# Side-chain replacements in a nanobody designed against a DUF386 protein

The target was a DUF386 domain-containing protein from Carboxylicivirga, and the binder was a 124-residue nanobody. All structures and binding outcomes described here were computed, not measured.

Target sequence: MAIIGTLSTIKDQANNTLFQKAINYLSTTDLDSIFEKVSTNKTVEVEIDGRDSFAIFQTYETKPIAEANMEGHKKYIDIQYIHSGVEQILVAPNSRIIKEGEYDKDKDLHFSKVADYSNFRMNTGMACILYPEDLHAPCISIDAPTKVEKIVIKVAIK

Starting nanobody: QLQLVESGGGLVQAGGSLRLSCTASGRTFTMGWFRQGPGKEREFVASINWYGGSTYYADSVKGRFTISRDNAKNTLYLQMNSLKSEDTAVYYCAKIAYVVIDDDGPTLYGVDVWGKGTRVTVSS

Residues were numbered sequentially along each chain, without an antibody numbering scheme. The target site included a strand from T43 to E47, flanked by K37 on a helix and K42 on a loop. It extended over G50 and R51 to F54, Y76, K154 and the D106–D108 loop. Binder residues 97, 99 and 101 paired with the strand through backbone hydrogen bonds. The starting nanobody served as the current lead until a variant outranked it.

## 1. F29R

Binder F29 rested against target E47, G50, R51 and F54. Replacing it with arginine was predicted to weaken binding greatly, and the variant was dropped. No reliable pose emerged. The likely problem was a positive charge placed beside target R51, in a space previously filled by a nonpolar ring.

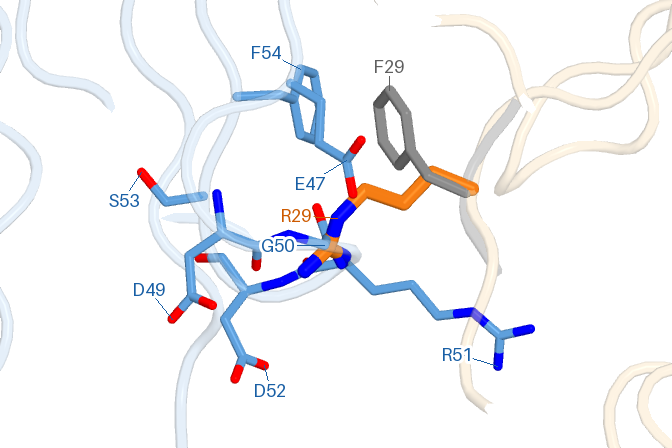
F29R overlaid on the lead's pose near target E47, R51 and F54, with the old side chain gray, the new one orange and target residues blue. Each close-up shows one of several predicted models, with close polar atoms joined by dashes; a bond that most other predictions lack is treated as absent in the text.

## 2. V100I

Binder V100 sat among target K37, K42 and V44. With isoleucine, one carbon larger, the design ranked lower, so valine stayed. I100 still touched both lysines but lost V44, and binder L108 lost its contact with target K37. This suggested a snug site where even a little extra bulk disturbed the packing.

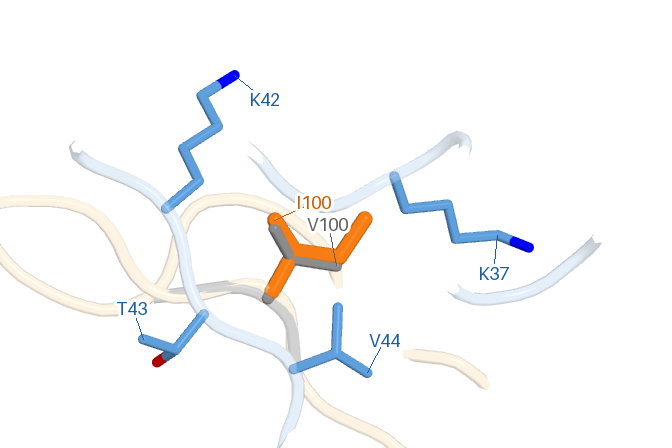
V100I with target K37, K42, T43 and V44.

## 3. V100W

Tryptophan replaced the same valine, which touched target K37, K42 and V44. The replacement was predicted to be severely damaging and was not kept. The nanobody could not be placed with confidence, probably because the indole ring far exceeded the available space.

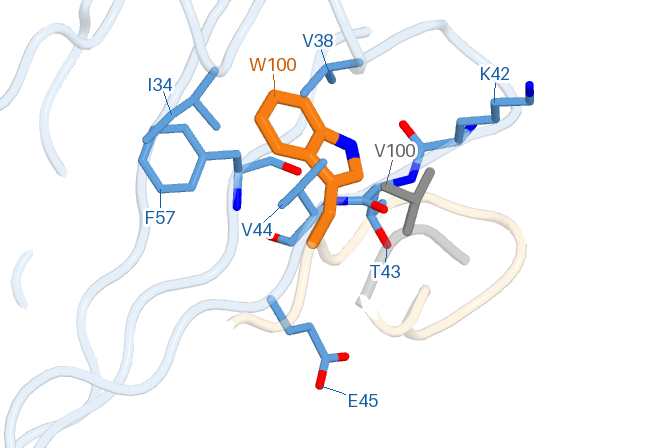
V100W overlaid on the lead's pose near target I34, V38, K42, V44 and F57.

## 4. F29Y

This replacement added a hydroxyl to the binder ring that lay against target E47, G50, R51 and F54. The variant ranked far lower, leaving the current lead unchanged. Its pose was too uncertain for contacts to be read. The hydroxyl may have lacked room, or been buried without a suitable hydrogen-bond partner.

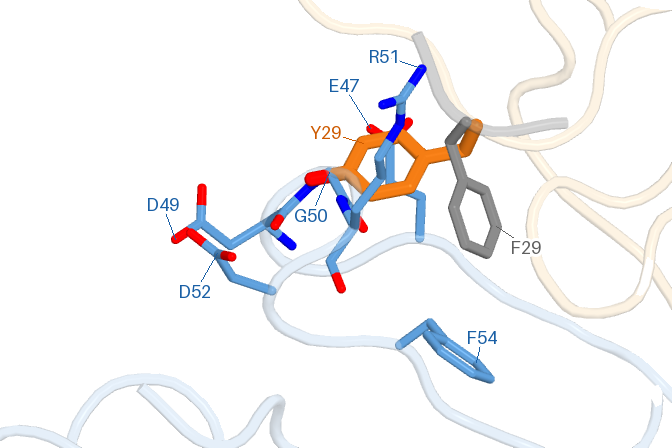
F29Y overlaid on the lead's pose near target E47, G50, R51 and F54.

## 5. F29L

Leucine offered a smaller, nonaromatic alternative to binder F29 against target E47, G50, R51 and F54. This variant was predicted to bind more tightly and became the current lead.

L29 packed against E47 and F54 and gained a backbone-mediated hydrogen bond to E47, while the G50 and R51 contacts lapsed. Binder D112 no longer lay near the similarly charged E47, although binder W50 lost a hydrogen bond to target Y76. Taken with the arginine and tyrosine results, this suggested that position 29 suited a compact, nonpolar side chain.

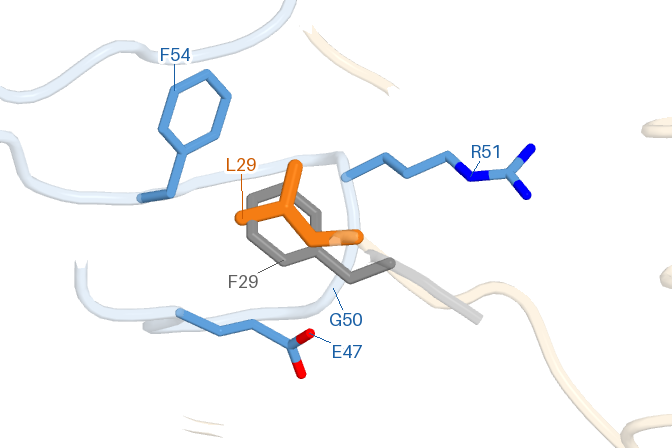
F29L with target E47, G50, R51 and F54.

## 6. R27E

Binder R27 lay against target R51, bringing two positive charges together, and glutamate reversed the binder's charge there. The replacement was predicted to weaken binding sharply, so R27 was retained. No dependable pose was obtained. Arginines can stack despite their like charges, and that packing may have mattered more than the repulsion, although the cause remained uncertain.

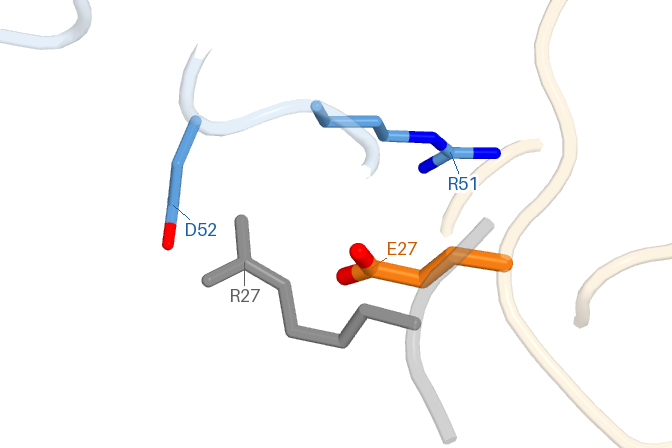
R27E with target R51 and D52.

## 7. Y51F

Binder Y51 nestled among target F54, Y76, D108 and K154, and formed hydrogen bonds to K154 and the backbone of target K107. Phenylalanine kept the ring without its hydroxyl. The variant ranked far below the current lead and was discarded. It had no trustworthy pose, which suggested that the hydroxyl's hydrogen bonds had helped anchor this end of the interface.

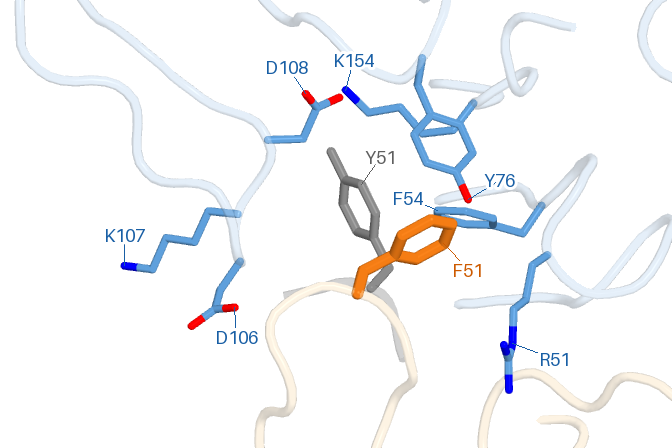
Y51F overlaid on the lead's pose near target F54, Y76, K107, D108 and K154.

## 8. G52N

Binder G52 shared a backbone hydrogen bond with target D106. Asparagine was predicted to be tolerated, ranking about the same, and the current lead kept its glycine. N52 only grazed D106 and lacked the hydrogen bond, while binder R69 no longer sat near the like charge of target R51. The lost bond and the eased repulsion may have offset each other.

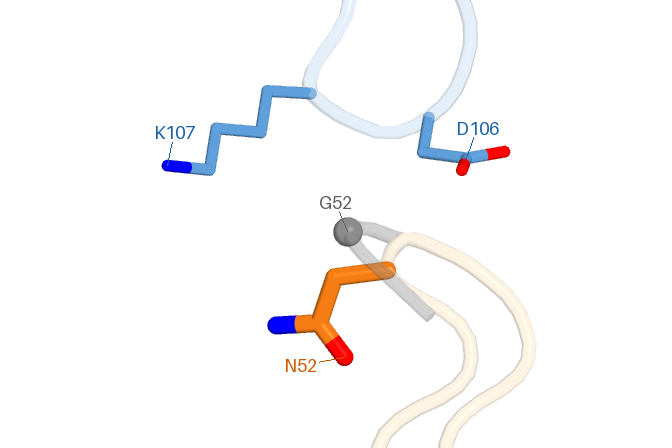
G52N with target D106 and K107.

## 9. A97V

Binder A97 met target E47 through a hydrogen bond between their backbones. Valine, with two more methyl groups, was predicted to strengthen binding, and it joined F29L in the current lead.

V97 preserved the bond and added packing against E47. Binder Y98 gained contact with target K37, while binder L29 lost its hydrogen bond to E47. Valine favors extended strands, so it plausibly supported the backbone pairing while covering the nonpolar stem of the glutamate.

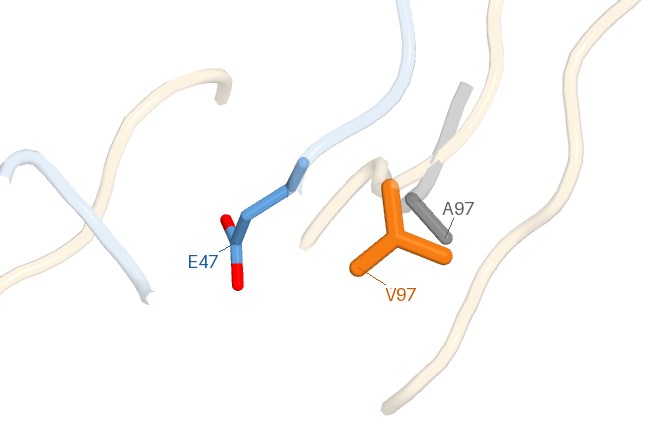
A97V with target E47.

## 10. V100I

Isoleucine was tried again, now in the F29L+A97V background, where binder V100 still touched target K37, K42 and V44. The variant was predicted to bind more weakly and was set aside. As before, I100 kept the lysines and lost V44, and this time both Y98 and L108 of the binder lost contact with K37. The preference for valine thus appeared to hold in both backgrounds.

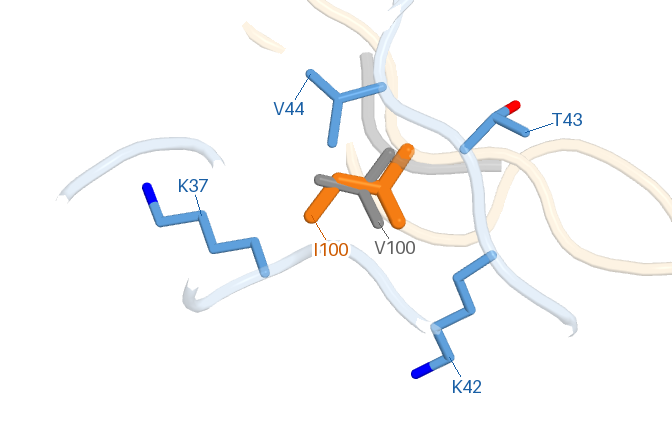
V100I with target K37, K42, T43 and V44.

## 11. V100Q

Glutamine put a longer, polar side chain where binder V100 met target K37, K42 and V44. It ranked far lower, and the current lead stood. No convincing pose was found. Although lysines end in charges, their stems are hydrocarbon, so this patch probably called for a small nonpolar partner.

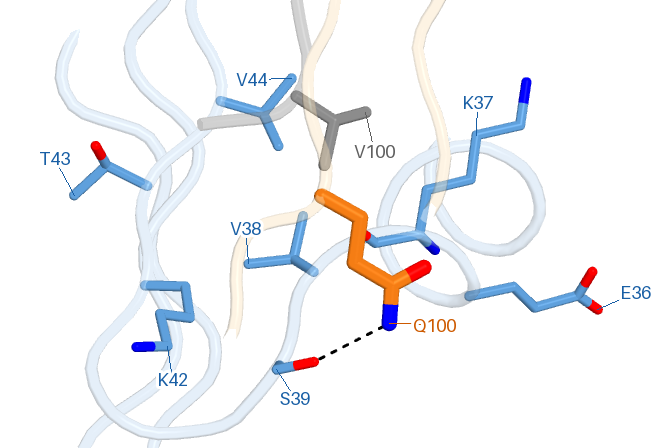
V100Q with target K37, V38, K42 and V44.

## 12. V97H

Binder V97 both packed against target E47 and hydrogen-bonded to its backbone. Histidine here was predicted to be damaging and was not carried forward. H97 held the bond but lost the packing, and neighboring binder Y98 lost touch with target K37 and V44. The flat, polar ring seemed to fit less well than branched valine.

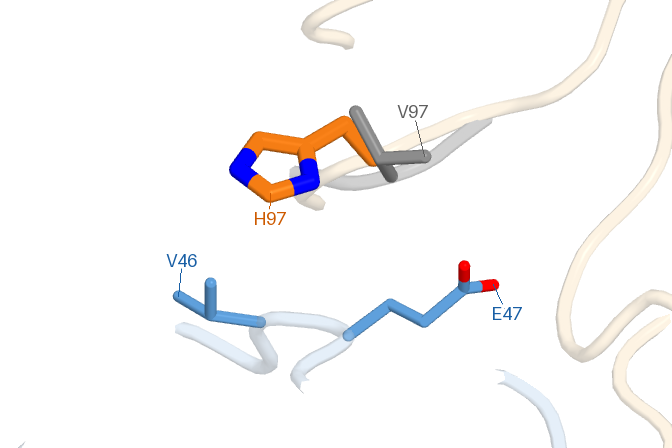
V97H with target V46 and E47.

## 13. V97Y

Tyrosine next replaced binder V97, with its packing and backbone bond to target E47. Predicted binding was much weaker, so valine remained. Y97 kept only the backbone bond. Since alanine and histidine had made that same lone contact, the contacts did not explain the size of the drop. The large ring may have been difficult to accommodate.

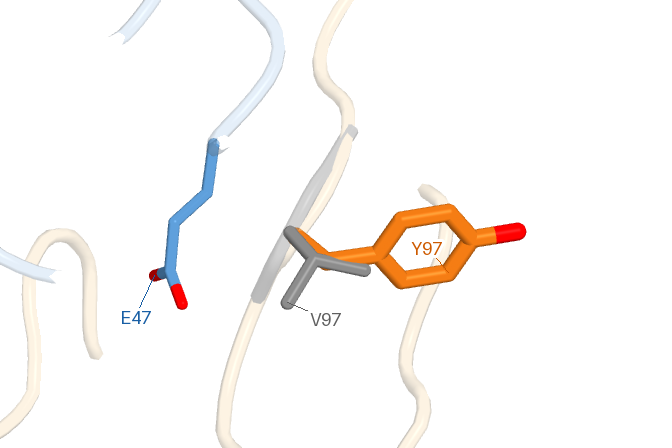
V97Y with target E47.

## 14. W50D

In the current lead, binder W50 leaned on target R51 and again had its hydrogen bond to target Y76. The aspartate variant ranked lower and was not adopted.

D50 still touched R51 and formed a salt bridge with it, but the Y76 bond disappeared, as did the contact between binder V100 and target K42. The charge pair apparently could not make up for tryptophan's broad surface and hydrogen bond, perhaps because charged groups must shed water to pair.

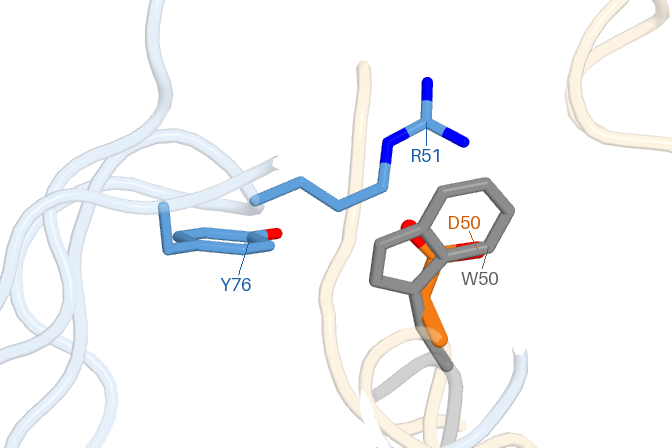
W50D with target R51 and Y76.

## 15. I101Q

Binder I101 paired with the backbone of target T43 and rested against target E45. With glutamine, the nanobody was predicted to bind far more weakly, and isoleucine was kept. Q101 maintained the backbone bond but lost the E45 packing. Contacts of binder Y98 with target K37 and binder D102 with target K42 also vanished. Branched, nonpolar isoleucine had probably helped seat this whole segment.

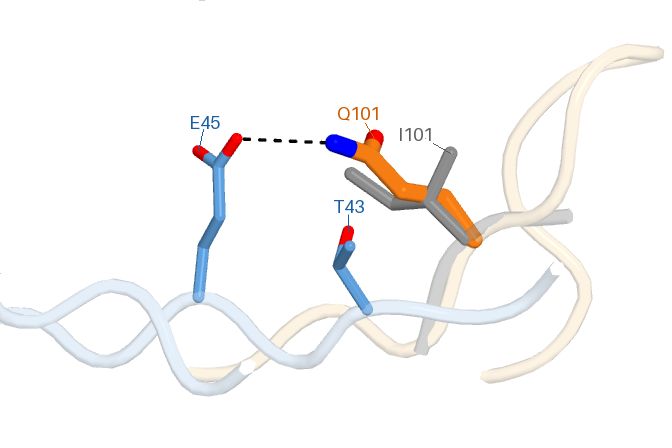
I101Q with target T43 and E45.

## The best design and what this target wants

The best design was F29L+A97V, which ranked far higher than the starting nanobody and had a confidently predicted interface.

Final sequence: QLQLVESGGGLVQAGGSLRLSCTASGRTLTMGWFRQGPGKEREFVASINWYGGSTYYADSVKGRFTISRDNAKNTLYLQMNSLKSEDTAVYYCAKIVYVVIDDDGPTLYGVDVWGKGTRVTVSS

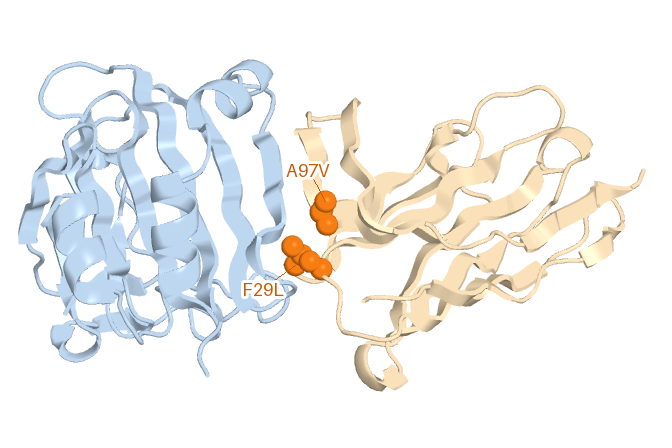
The final complex, with the target pale blue, the binder pale orange and the side chains changed by F29L+A97V as orange spheres.

The predictions favored a binder that paired its backbone with the target's T43–E47 strand and covered it with branched, nonpolar side chains: valine at binder position 97 against target E47, valine at 100 against K37, K42 and V44, and isoleucine at 101 against E45. Binder K95, Y98 and V99 also contacted this strand, but were never varied.

Across the rest of the site, the predictions favored leucine at binder position 29 against target E47 and F54, arginine at 27 and tryptophan at 50 against target R51, and tyrosine at 51 with its hydroxyl bonded to target K107 and K154. Binder position 52 accepted either glycine or asparagine.

They disfavored polar or charged groups at binder position 29, rings at 97, side chains larger than valine at 100, glutamine at 101 and removal of the hydroxyl at 51. They also disfavored acidic residues at 27 and 50, despite the positive charge of target R51. Even on this highly charged surface, predicted binding appeared to depend more on close packing and well-placed hydrogen bonds than on adding opposite charges.